# Tuning a minibinder against an endoglucanase, replacement by replacement

The target was the S-layer associated multidomain endoglucanase from *Caldanaerobius polysaccharolyticus*.

Target sequence: GSHMVNMVSNPGFEDGLDSWQDWQQDMSAVPEAAHNGALGLKIGGGKAAGGGQDIPLKPNTTYILGAWAKFDSKPAGTFDVVVQYHLKDANNTYVQHILNFNETDWTYKQLLFTTPDVFGSTPQLALWKGDTSKANLYVDDVYLVEV

Starting binder sequence: MRKLLASAEGDGVSLKLYKDGDEYEVEFDIEDKEDKLLFKDFATGGESDKSFPVKSEDEAASKLAFASHQKDFSEDLRKVLKAFVDKIEEVIEQ

In silico complex, binder last:
Amino acid sequence: GSHMVNMVSNPGFEDGLDSWQDWQQDMSAVPEAAHNGALGLKIGGGKAAGGGQDIPLKPNTTYILGAWAKFDSKPAGTFDVVVQYHLKDANNTYVQHILNFNETDWTYKQLLFTTPDVFGSTPQLALWKGDTSKANLYVDDVYLVEV
Amino acid sequence: MRKLLASAEGDGVSLKLYKDGDEYEVEFDIEDKEDKLLFKDFATGGESDKSFPVKSEDEAASKLAFASHQKDFSEDLRKVLKAFVDKIEEVIEQ
């Protein structure tokens, strides 16, 4: 079953962008992006953009990664919710756990992953709109919970 | 005949975007061994240490913009990645 503790800080954007890096200065916490609550995250259309936060995770632990997202019009590419890190091995192997979205109606997606015995880097949660069309991306209720 | 669309270099990093007909390719040359290993795995899954294909200028810009925010890359690599994305975006806007 799911654990009660969400590792994501400010996961519903009700505290604006607190705890979230904004890499292209295209992120805003706005009412039209809310799935639940008063606010959600908008990532503006026109170019690839996003942000994230660094989230230390326990080794050898299974997590659920989930989120609600939609575009306000049909995109040409995707919005990705990613947990990523490097392993501590000879090749610094790069690991990504990715949810892809391209829907125009609010859609929930999730995946399970199990962390390595030893991390090579602190995991990063990224909210990455790779789509470059005019469509705006709305994301809300980002979920990273120990199982 | 392939055409150079965009490039950026500095601090032991060289990035170039080529177009040949309907095919696009990013070439990279990275002197720092740790950066090279990390970028190679990020961009190619470890399959190439010199290049990878993309489907468009937009895909190149998107992928390299995301790369420029990978905190394990050196500041020198991230700086050239951001400059490269700027050059690609100039091409897209034309």

All structures and outcomes described here were predicted by a model, and none was measured.

## Trial 1: F66K and D72Y

With F66K and D72Y, predicted binding weakened greatly relative to the starting design, the first parent. Binder Phe66, in helix 2, had rested against target Trp23, Ala126 and Trp128, while binder Asp72, in a loop, had hydrogen-bonded to target His86 and Ser121. The variant could not be placed reliably, so its contacts were unknown. A charged lysine plausibly suited the nonpolar patch poorly, but the tyrosine may also have mattered. Neither replacement was kept.

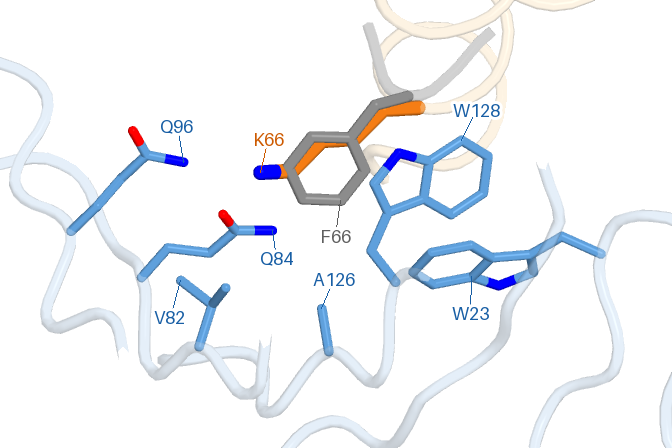
F66K among target residues including Trp23, Ala126 and Trp128, with the old side chain gray, the new one orange and the target's residues blue. Dashes in these pictures mark polar contacts in a single prediction; a bond that most other predictions lack is treated as absent in the text.

## Trial 2: K71R

In the presence of K71R, modelled binding appeared essentially unaffected. Lys71, in the binder's loop, had formed a salt bridge with target Asp54, and arginine did the same. Both side chains are long and positively charged, which probably made them interchangeable here. The parent was retained.

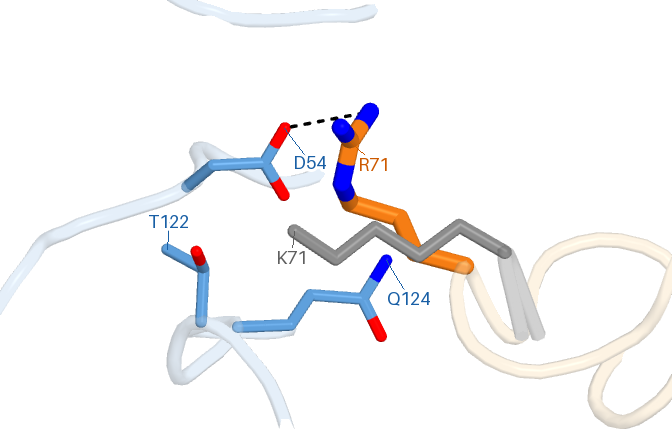
K71R beside target Asp54, Thr122 and Gln124.

## Trial 3: F42R and D58S

With F42R and D58S in place, the target was predicted to be engaged far worse than by the parent. Binder Phe42, in helix 1, had leaned on target Tyr94. Arginine preserved that contact and added a hydrogen bond to target His86, while Ser58, in helix 2, touched target Thr132 as the aspartate had.

Elsewhere, binder Leu38 lost contact with target Asn92, and binder Gln70 lost its hydrogen bond to target Gln84. These losses may have outweighed the new bond, and the pair was discarded.

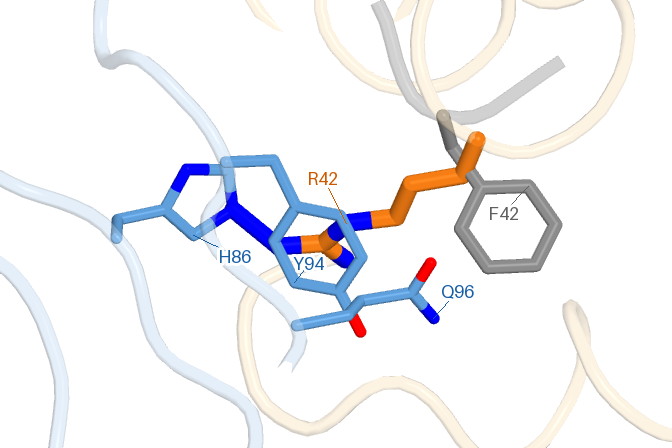
F42R beside target His86, Tyr94 and Gln96.

## Trial 4: F42N and D72E

The binder with F42N and D72E was expected to bind less avidly than the parent. Asn42 still reached target Tyr94, though with a small polar group in place of a ring. Glu72 stayed against target His86 but lacked the aspartate's hydrogen bonds to His86 and Ser121, perhaps because its extra carbon displaced the carboxylate. Either replacement could have been responsible, and both were dropped.

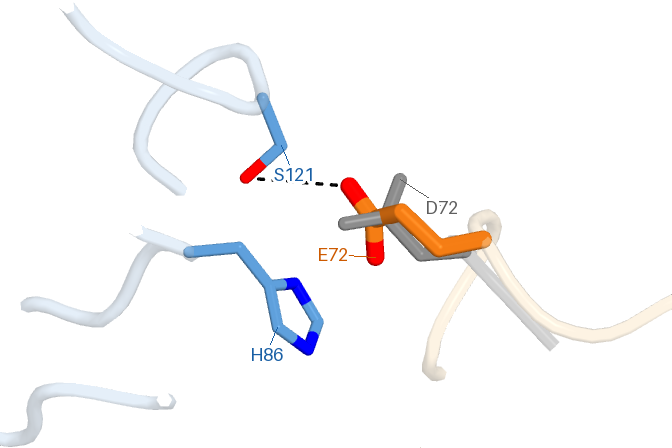
D72E beside target His86 and Ser121.

## Trial 5: F42Y and A65I

Upon introducing F42Y and A65I, the complex was predicted to form far less readily. In the parent, Phe42 had touched target Tyr94, and Ala65, in helix 2, had sat against target Trp128. No trustworthy arrangement emerged for the variant. Both side chains grew, so crowding was a possible cause, but it could not be traced to either position. The parent stayed unchanged.

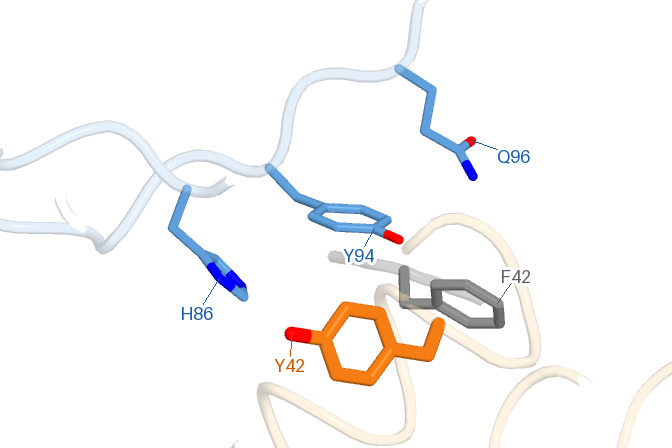
F42Y near target His86, Tyr94 and Gln96.

## Trial 6: F66P and Q70T

With F66P and Q70T, computed binding weakened sharply. Proline removed the binder ring that had met target Trp23, Ala126 and Trp128, and it may have distorted helix 2 as well. Threonine shortened the binder's loop residue Gln70, which had hydrogen-bonded to target Gln84 and Tyr94. The variant's position was too uncertain to reveal new contacts, and it was set aside.

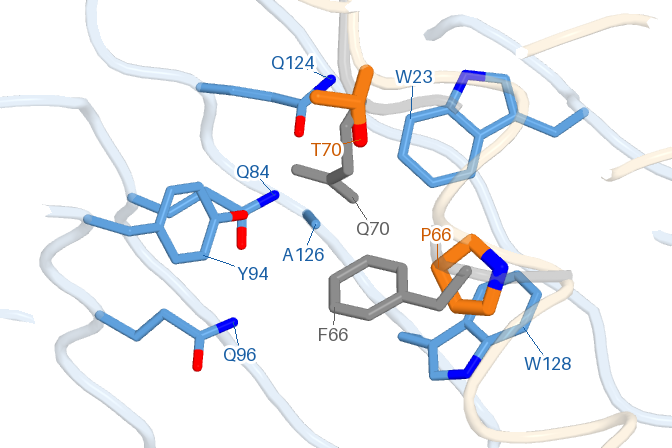
F66P and Q70T laid onto the parent's pose, near target residues including Trp23, Gln84, Tyr94 and Trp128.

## Trial 7: L37N

In the presence of L37N, predicted binding appeared about the same. Leu37, in the binder's helix 1, had only grazed target Ala90, Asn91 and Asn92, and asparagine merely brushed Asn91. With so little contact, there was probably little to lose by making the side chain polar. The replacement was not carried forward.

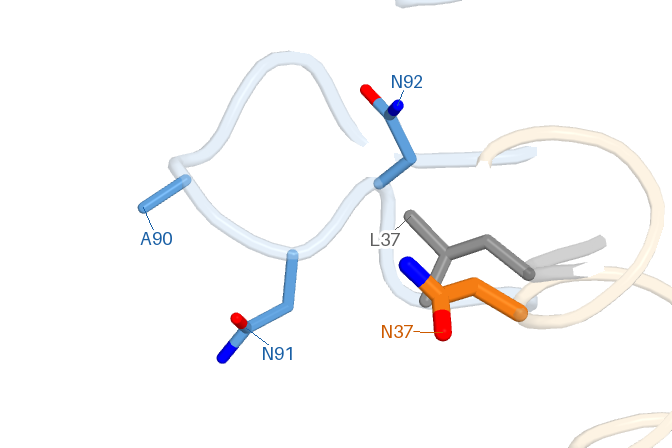
L37N beside target Ala90, Asn91 and Asn92.

## Trial 8: D41N

With D41N in place, the target was engaged better than by the parent, according to the prediction. Asp41, in the binder's helix 1, had touched target Tyr94 and hydrogen-bonded to its backbone. Asparagine bonded instead to the backbone of target Asn91 and Asn92, and binder Leu37 settled against Asn92.

An amide can both donate and accept hydrogen bonds, whereas a carboxylate only accepts them, which may have made asparagine the better partner for this target loop. The variant became the parent.

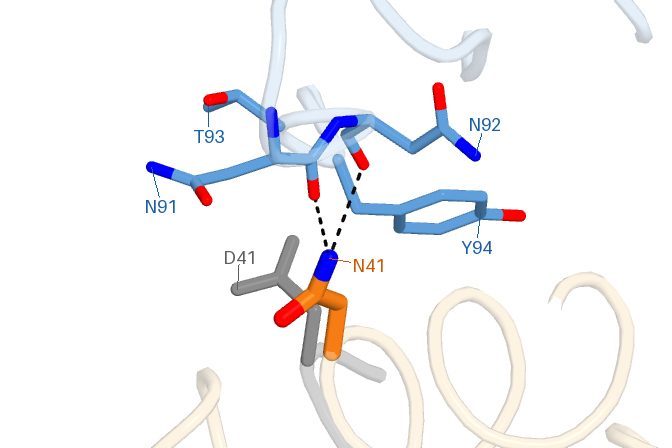
D41N beside target Asn91, Asn92, Thr93 and Tyr94.

## Trial 9: L38Y and K71V

The binder with L38Y and K71V was expected to hold the target less avidly than the parent. In helix 1, Tyr38 met target His86 and Asn92 just as leucine had. In this parent, Lys71 had lain against target Asp54 and Thr122 and hydrogen-bonded to the Thr122 backbone, whereas valine only skimmed target Asp54 and Gln124. Losing that polar reach was a plausible cause, although the larger tyrosine could not be ruled out. Neither was kept.

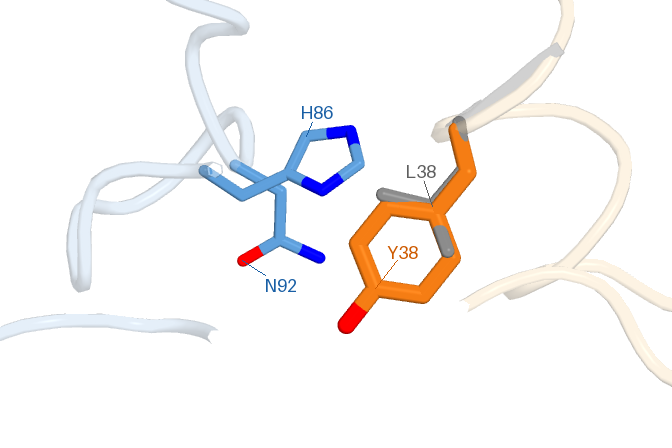
L38Y beside target His86 and Asn92.

## Trial 10: A65E and F66L

After A65E and F66L, the modelled complex formed far less readily, and no dependable binding geometry was found. Binder Ala65 and Phe66 had both touched target Trp128, with the phenylalanine also reaching Trp23 and Ala126. Adding a charge while removing an aromatic ring may have spoiled the fit to this nonpolar surface. The parent was retained.

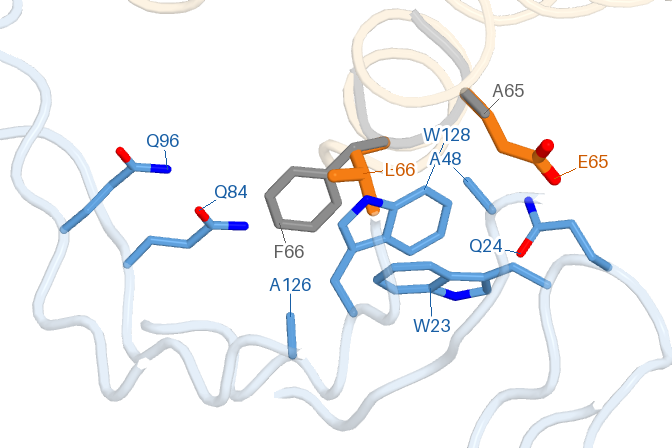
F66L and A65E laid onto the parent's pose, near target residues including Trp23, Ala126 and Trp128.

## Trial 11: L38F and F66L

With L38F and F66L, predicted binding fell steeply. Phenylalanine added bulk where binder Leu38 had met target His86 and Asn92, and leucine again replaced the ring facing the target's tryptophans. The new contacts could not be established. The similar result in trial 10 cast suspicion on F66L, but neither trial isolated it. This pair was also dropped.

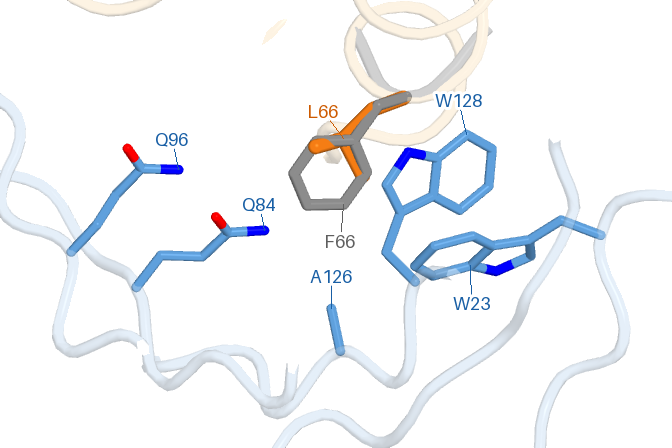
F66L near target residues including Trp23, Gln84, Ala126 and Trp128.

## Trial 12: Q70M and K71N

In the presence of Q70M and K71N, computed binding appeared enhanced. Binder Gln70 had hydrogen-bonded to target Gln84 and Tyr94, whereas methionine simply lay against Tyr94. Asn71 exchanged the lysine's contacts with target Asp54 and Thr122 for a hydrogen bond to Asp54, and binder Asp72 gained contact with target Tyr94.

A flexible nonpolar chain may have suited the tyrosine ring, and a positive charge was evidently not essential opposite Asp54. The two contributions could not be separated, and both replacements joined D41N in the new parent.

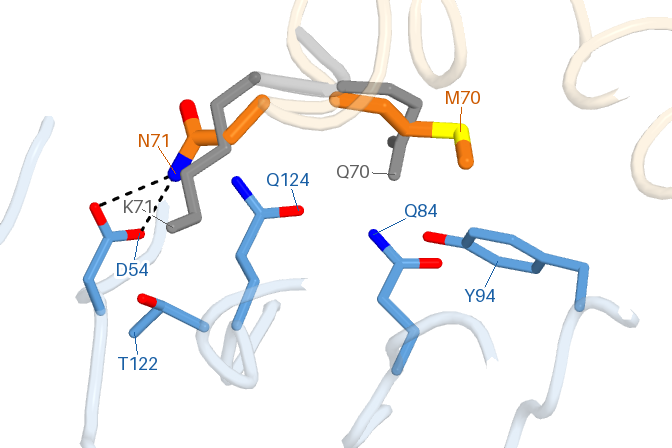
Q70M and K71N beside target Asp54, Gln84, Tyr94, Thr122 and Gln124.

## Trial 13: L37M and F42L

With L37M and F42L in place, modelled engagement of the target was worse than the parent's. Binder Leu37 had touched target Asn91 and Asn92, but methionine kept only Asn91. Leu42 still met target Tyr94, although binder Asp72 no longer did. Leucine may have been a poor substitute for a ring against Tyr94, or the reduced contact at position 37 may have mattered. The pair was discarded.

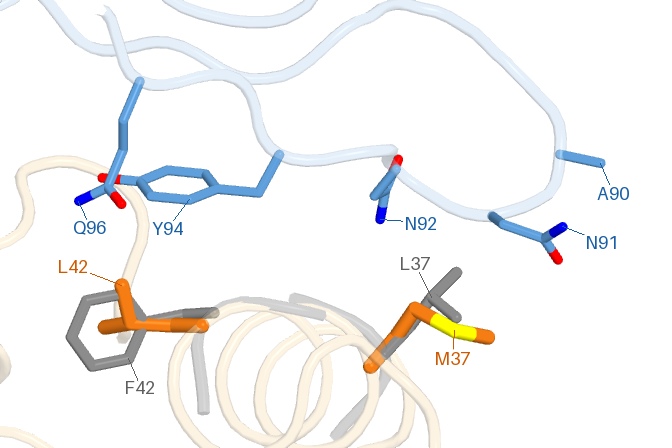
L37M and F42L near target residues including Asn91, Asn92 and Tyr94.

## Trial 14: E23S and D72W

The binder with E23S and D72W was predicted to bind far more avidly than the parent. Binder position 23, in strand 3, made no lasting target contact before or after. Binder Asp72 had hydrogen-bonded to target His86 and Ser121 and touched His86 and Tyr94. Tryptophan gave up those bonds but spread across target Gln84, Tyr85, His86, Tyr94 and Ser121, while binder Asn71 nestled against target Asp54.

The broad indole surface was the likelier source of the gain, though an indirect effect of E23S remained possible. Both replacements entered the parent.

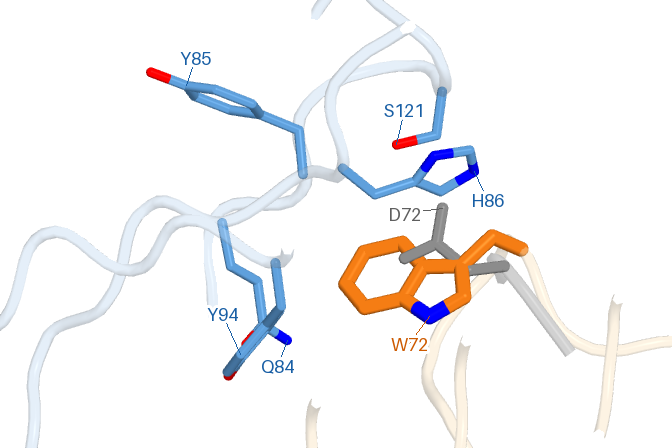
D72W among target Gln84, Tyr85, His86, Tyr94 and Ser121.

## Trial 15: F66V

Upon introducing F66V, the complex was computed to form far less readily. Binder Phe66 had spanned target Trp23, Gln84, Ala126 and Trp128, but valine reached only Trp128. Binder Ser62 moved its hydrogen bond from the backbone of target Gly130 to Trp128, and binder Trp72 gained one to target His86. These bonds apparently could not make up for the missing ring. Here the loss could be assigned to a single replacement, and the parent was kept.

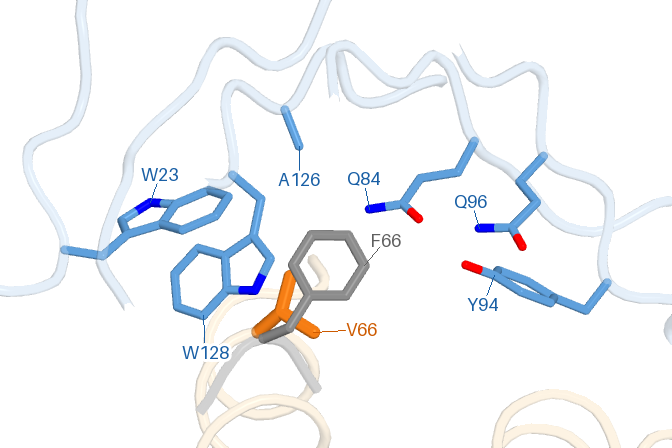
F66V among target residues including Trp23, Gln84, Ala126 and Trp128.

## The final design

The best design came from trial 14 and carried E23S, D41N, Q70M, K71N and D72W. It was predicted to bind far better than the starting design, and its interface was modelled with confidence.

Final binder sequence: MRKLLASAEGDGVSLKLYKDGDSYEVEFDIEDKEDKLLFKNFATGGESDKSFPVKSEDEAASKLAFASHMNWFSEDLRKVLKAFVDKIEEVIEQ

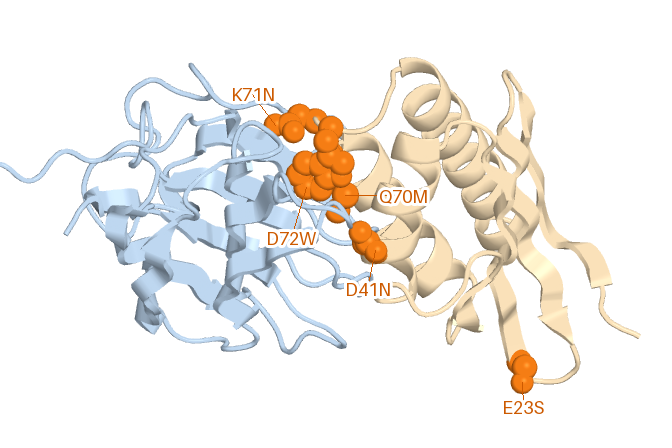
The whole final complex, with the target pale blue, the binder pale orange and the side chains that differ from the start shown as orange spheres.

## What this target wants from a binder

The predictions favored aromatic side chains at binder positions 66 and 72: phenylalanine against target Trp23, Gln84, Ala126 and Trp128, and tryptophan across the surface around target His86 and Tyr94. Every variant lacking Phe66 fared far worse. Binder Phe42 and Met70 added nonpolar contact with target Tyr94, while a small Ala65 sat against target Trp128 and Leu38 against His86 and Asn92. Of these positions, only 66 was ever changed alone, so the other preferences were less certain.

For polar contacts, the predictions favored neutral amides: binder Asn41 for the backbone of target Asn91 and Asn92, and binder Asn71, introduced together with Met70, for target Asp54 and the Thr122 backbone. Binder position 37 tolerated asparagine while it was only lightly engaged.

The predictions argued most clearly against removing the ring at binder position 66. Paired trials also cautioned against replacing Phe42, enlarging Leu38, adding bulk or charge at 65, and putting a short nonpolar side chain at 71. New hydrogen bonds were a poor guide on their own, since variants that gained them while losing other contacts still fared far worse.